Engineer: The target is a winged helix-turn-helix transcriptional regulator from the Burkholderia cepacia complex: MKKQRLLPVSPHPIVRAERLIGDRWSLSILYDIFLGIRRFCLLQKDLGIASNILSNRLQQLVEGGLLQPAAPTCGATHAEYVLTRRGAALQPVIVALGRWAEENPPVQPE

The starting design is a 74-residue minibinder: MRERERERERRRRILEENKRELLELGERNKEDYRRQGLSEEEVERLYQQFLRDIDWFAEQSAKKIEREEERERQ

How does it sit?

Analyst: All structures and outcomes here are computed, not measured. The binder's first helix runs along the target's Gly36 to Arg39 loop toward Arg85 and Ala88. Its second lays aromatic side chains against target Tyr31, Phe34 and the helix around Val95.

Engineer: Binder Arg11 rests on target Gly36 and Ile37, and binder Phe50 on target Gln91. Should I expect Arg11Gln/Phe50Trp to change binding?

Analyst: Yes, for the better, as predicted, making this the working design. Trp50 keeps a backbone hydrogen bond with target Gln91 and also reaches Pro92, while Gln11 makes only light contact. The larger ring may help, though neither substitution is isolated.

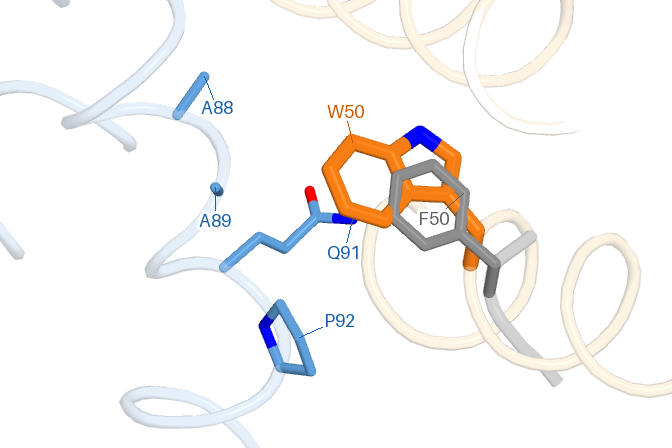
Phe50Trp near target Gln91 and Pro92, with the old side chain gray, the new one orange and target residues blue. Dashes in these pictures mark polar contacts in a single prediction; the description keeps to bonds found in a majority of the models.

Engineer: Binder Asn18 hydrogen-bonds to the target backbone at Ile33 and Phe34, and Trp50 covers target Gln91 and Pro92. Would Asn18Leu/Trp50Phe hold more firmly?

Analyst: No, far less firmly in the prediction. No reliable pose emerges, plausibly because leucine's side chain cannot make those hydrogen bonds.

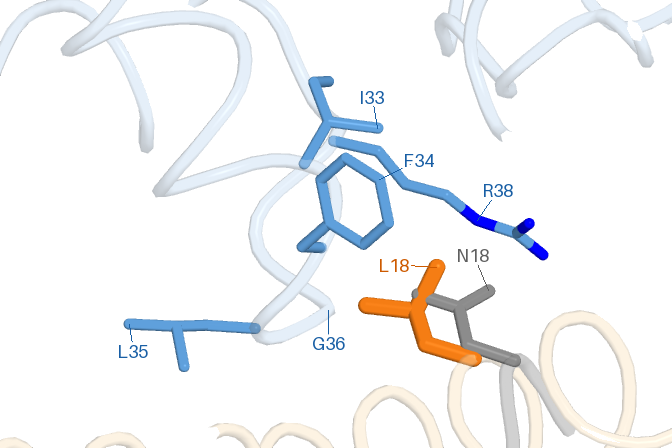
Asn18Leu, overlaid on the earlier pose, near target Ile33 and Phe34.

Engineer: Asn18Met/Lys63Ile replaces that same asparagine and a lysine with no lasting target contact. What is the expected affinity change?

Analyst: A large decrease, again without a dependable pose. Methionine is more flexible than leucine but also lacks the amide, suggesting this site needs a polar partner.

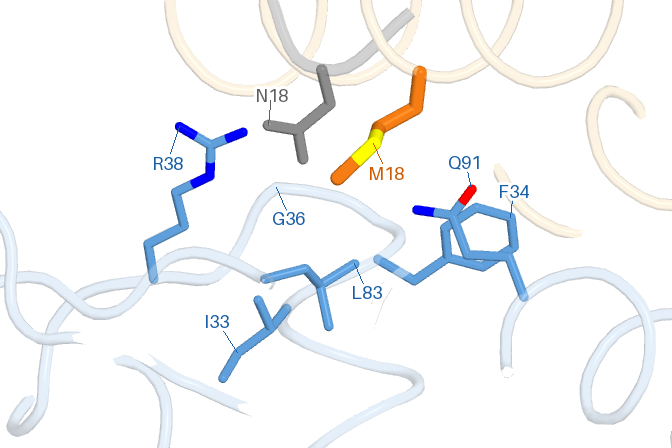
Asn18Met near target Ile33, Phe34 and Arg38.

Engineer: Binder Glu17 forms a salt bridge with target Arg38. Should Glu17Ile/Trp50Phe, which also shrinks the ring on target Pro92, leave binding intact?

Analyst: No, predicted binding worsens. Ile17 only grazes target Arg38, and Phe50 misses target Pro92. Either loss could matter.

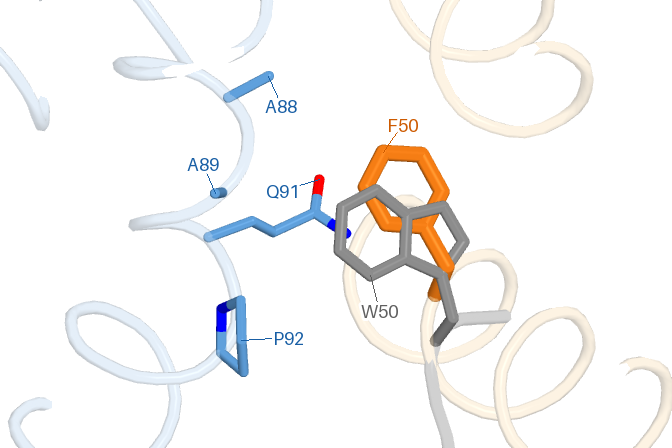
Trp50Phe near target Gln91 and Pro92.

Engineer: Binder Glu7 touches target Leu42, and binder Asp53 touches target Gln91 and Val95. Would Glu7Ser/Asp53Ser grip more firmly?

Analyst: No, the modelled grip is far weaker. Ser53 hydrogen-bonds to target Gln91 but leaves Val95, and Ser7 has no steady partner. The pose shifts and binder Arg10 loses its contacts, so the longer side chains may help seat the helices.

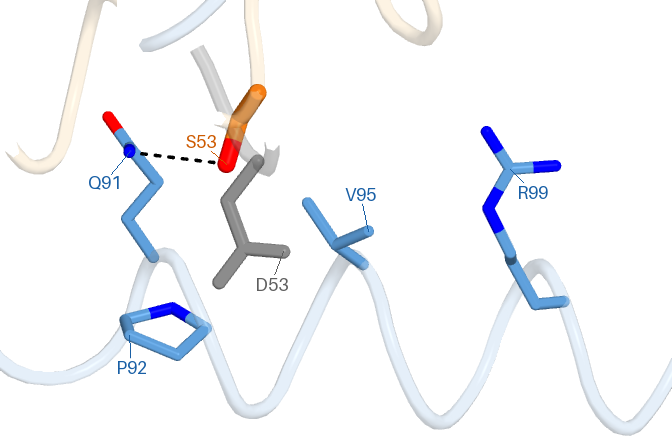
Asp53Ser near target Gln91 and Val95.

Engineer: Binder Met1 makes no lasting contact, while Trp50 lies on target Gln91 and Pro92. What affinity change is expected for Met1Glu/Trp50Phe?

Analyst: A decrease. Glu1 stays unengaged, and Phe50 only brushes target Phe34 and Gln91. The smaller ring is the likelier cause, though it is not changed alone.

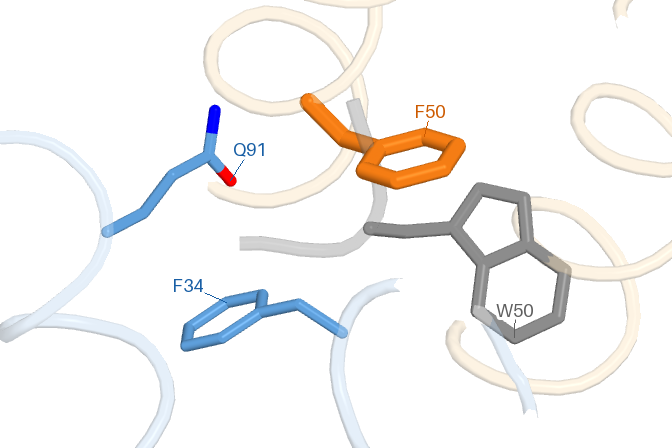
Trp50Phe near target Phe34 and Gln91, with the old binder overlaid on the new pose.

Engineer: Binder Leu25 leans on target Arg85, and binder Arg28 puts a like charge beside it. Should Leu25Tyr/Arg28Leu change binding?

Analyst: Predicted binding stays about the same, so the working design stands. Both new residues contact target Arg85, and Tyr25 also meets target Ala88. The contacts don't explain why removing the repulsion brings no gain.

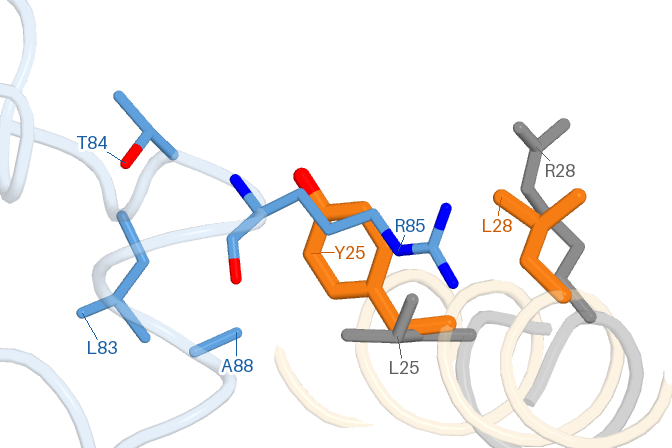
Leu25Tyr/Arg28Leu near target Arg85 and Ala88.

Engineer: Binder Phe57 nestles among target Tyr31, Phe34, Leu35, Gln91, Ile94 and Val95. Would Arg28Leu/Phe57Lys, again removing the charge beside target Arg85, hold more firmly?

Analyst: No, far less firmly by prediction, with no trustworthy pose. Since Arg28Leu is tolerated alongside Leu25Tyr, the probable cause is a charged lysine replacing a ring in a largely hydrophobic pocket.

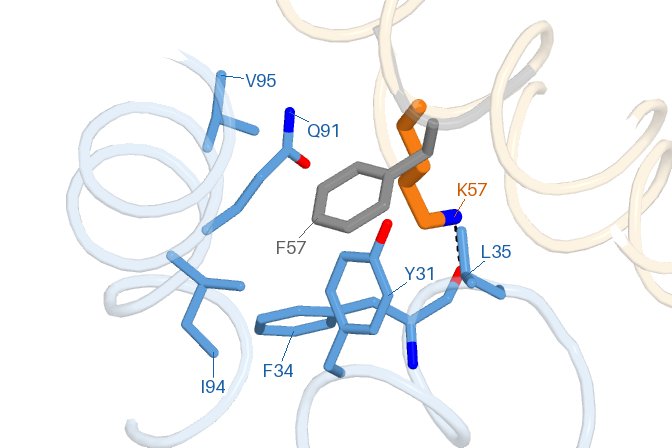
Phe57Lys among target Tyr31, Phe34, Ile94 and Val95.

Engineer: Binder Glu17 pairs with target Arg38, and binder Ile54 skims target Gln91. What is the expected affinity change for Glu17Phe/Ile54His?

Analyst: A large decrease. Both new residues only graze those partners. Losing the salt bridge probably contributes, but the contacts don't explain the size of the drop.

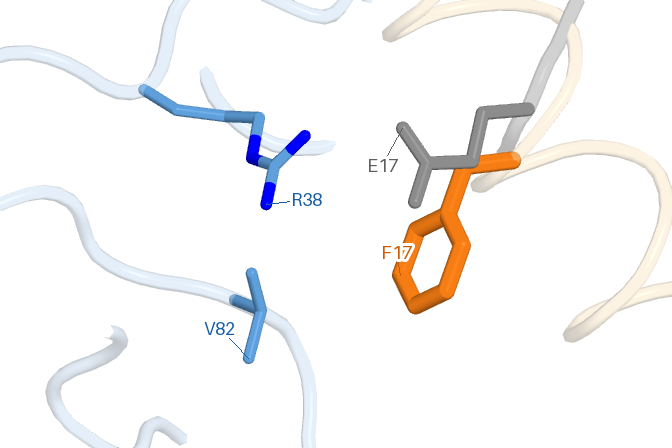
Glu17Phe near target Arg38 and Val82.

Engineer: Binder Arg10 lies against target Arg39 and pairs with Glu80 there, while binder Ser61 brushes target Leu35. Should Arg10Asp/Ser61Met leave binding intact?

Analyst: No, it is predicted to worsen. Met61 settles against target Leu35, but Asp10 finds no steady partner, and binder Asn18 loses its bond to target Ile33. Aspartate may be too short to exploit target Arg39's opposite charge.

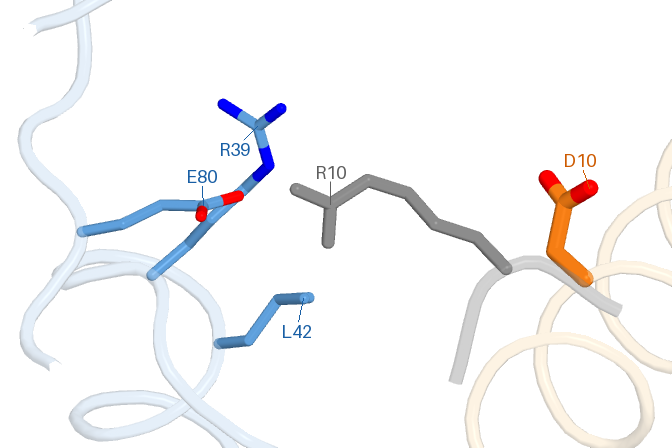
Arg10Asp near target Arg39, Leu42 and Glu80.

Engineer: Would Glu17Asn/Leu25Ile, replacing the partners of target Arg38 and Arg85, hold more firmly?

Analyst: No, less firmly, as modelled. Asn17 disengages, Ile25 meets target Ala88 instead, and binder Glu7 and Arg10 lose contacts. Every neutral replacement of Glu17 so far accompanies a decline, suggesting its charge matters.

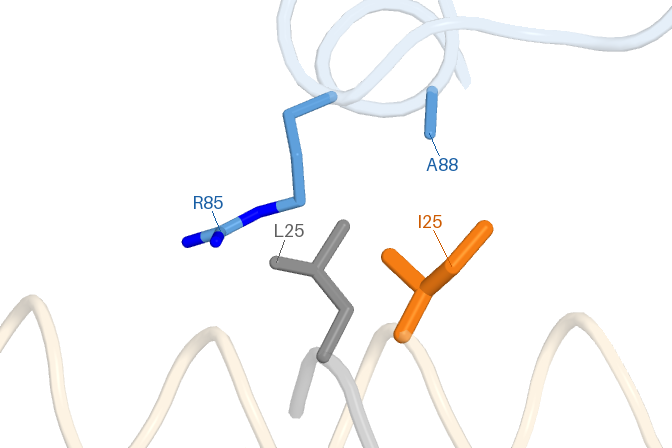
Leu25Ile near target Arg85 and Ala88.

Engineer: Binder Trp56 spans target Tyr31, Val95, Gly98 and Arg99, and binder Glu7 touches target Leu42. What affinity change is expected for Glu7Asn/Trp56Thr?

Analyst: A large decrease, and the binder cannot be placed reliably. Threonine probably cannot cover the surface that tryptophan does, although Glu7Asn may contribute.

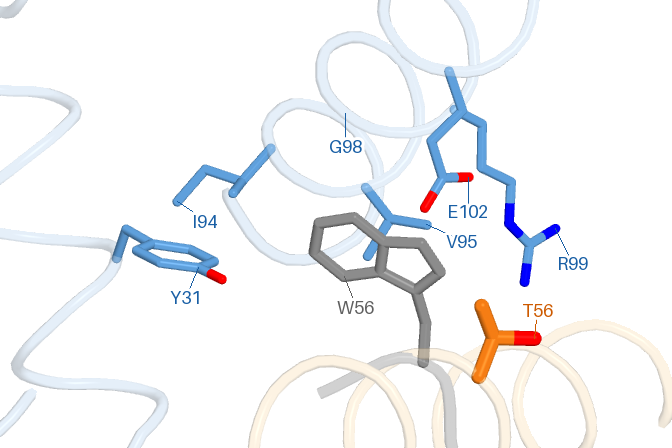
Trp56Thr, overlaid on the earlier pose, near target Tyr31, Val95, Gly98 and Arg99.

Engineer: Binder Leu25 contacts target Arg85, and binder Asp53 contacts target Gln91 and Val95. Should Leu25Met/Asp53Ser change binding?

Analyst: Yes, for the worse in the prediction. Met25 moves to target Ala88 and Ala89, while Ser53 keeps both neighbors. These contacts offer no clear explanation.

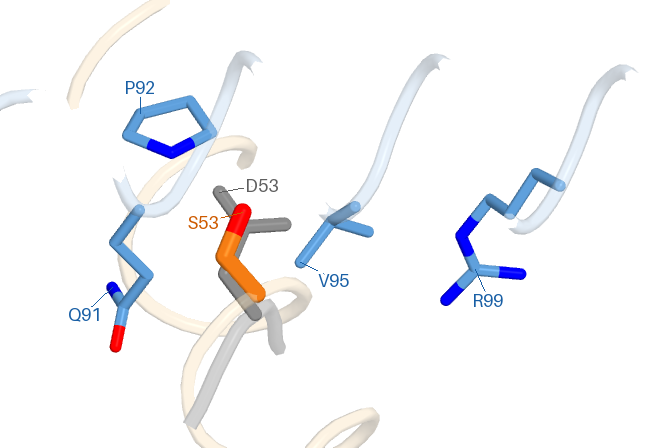
Asp53Ser near target Gln91, Val95 and Arg99.

Engineer: Binder Glu21 has no steady partner, and binder Arg28 still faces target Arg85. Would Glu21Leu/Arg28Asp hold more firmly?

Analyst: Yes, it is predicted to, and it becomes the working design. Leu21 rests against target Leu83 and Ala88, and Asp28 forms a salt bridge with target Arg85. Added hydrophobic contact and repulsion turned into attraction could both help. Binder Gln11 also gains a hydrogen bond to the target's Leu35 backbone, though binder Arg10 and Asp32 lose salt bridges.

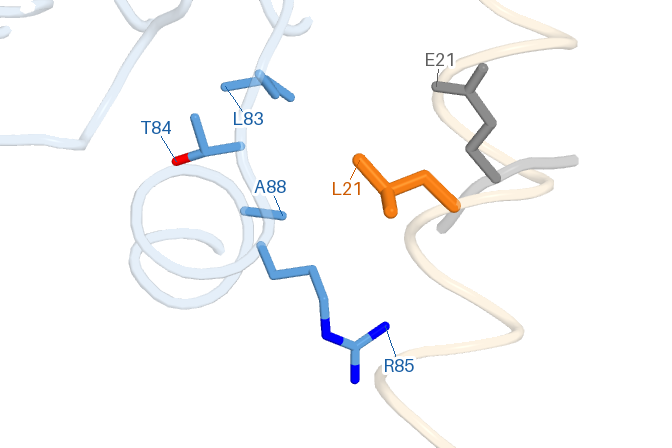
Glu21Leu near target Leu83 and Ala88.

Engineer: Binder Asp53 now pairs with target Arg99 besides touching Gln91 and Val95, and binder Gln60 meets target Tyr31. What is the expected affinity change for Asp53Asn/Gln60Asn?

Analyst: None to speak of, so neither is kept. Asn53 retains the packing without the salt bridge, and Asn60 hydrogen-bonds to target Tyr31. Gains and losses may cancel.

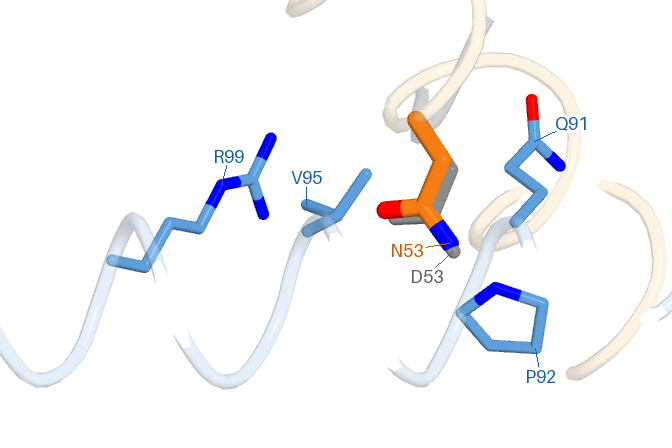
Asp53Asn near target Gln91, Val95 and Arg99.

Engineer: Binder Ile14 sits on target Gly36 and Arg38, and binder Ser61 skims target Leu35. Should Ile14Gly/Ser61Ala change binding?

Analyst: Yes, predicted binding improves, and both are carried forward. Gly14 and Ala61 touch those same neighbors only lightly, and binder Glu7 loses a salt bridge with target Arg39, so the contacts don't explain the gain. Less bulk against the loop, or alanine's preference for helices, might contribute.

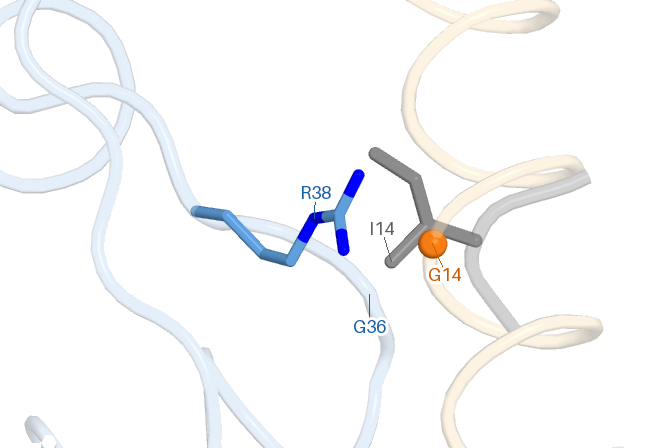
Ile14Gly near target Gly36 and Arg38.

Engineer: Which design is best overall?

Analyst: The one carrying Arg11Gln/Ile14Gly/Glu21Leu/Arg28Asp/Phe50Trp/Ser61Ala, with a confidently modelled interface and far better predicted binding than the start: MRERERERERQRRGLEENKRLLLELGEDNKEDYRRQGLSEEEVERLYQQWLRDIDWFAEQAAKKIEREEERERQ

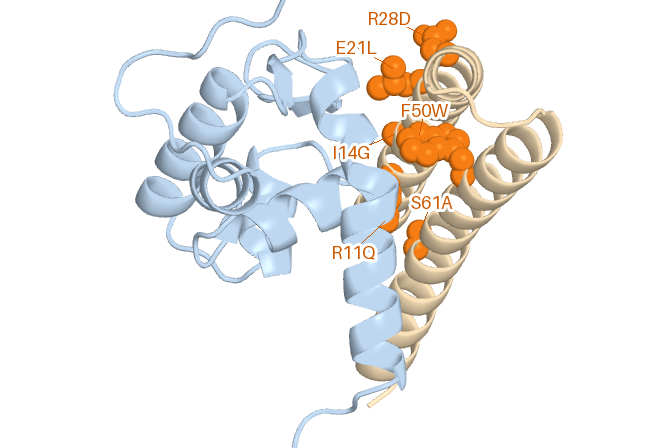
The final complex, with the target pale blue, the binder pale orange and side chains that differ from the start as orange spheres.

Engineer: What does this target want from a binder?

Analyst: The substitutions come in pairs, so individual roles are inferred. On the second helix, the predictions favor large aromatics: Trp50 on target Gln91 and Pro92, Trp56 across target Tyr31 and Val95, and Phe57 in the pocket around target Phe34.

On the first helix, they favor Asn18's amide against the target backbone, a hydrophobic Leu21 beside target Leu83 and Ala88, and acids at binder positions 17 and 28 facing target Arg38 and Arg85. Gln11 adds a hydrogen bond to the target backbone, and small residues suit binder positions 14 and 61 when introduced together.

They disfavor hydrophobic replacements for binder Asn18, a neutral residue at 17, aspartate at 10, serine at 53, lysine at 57, and smaller side chains in place of either tryptophan.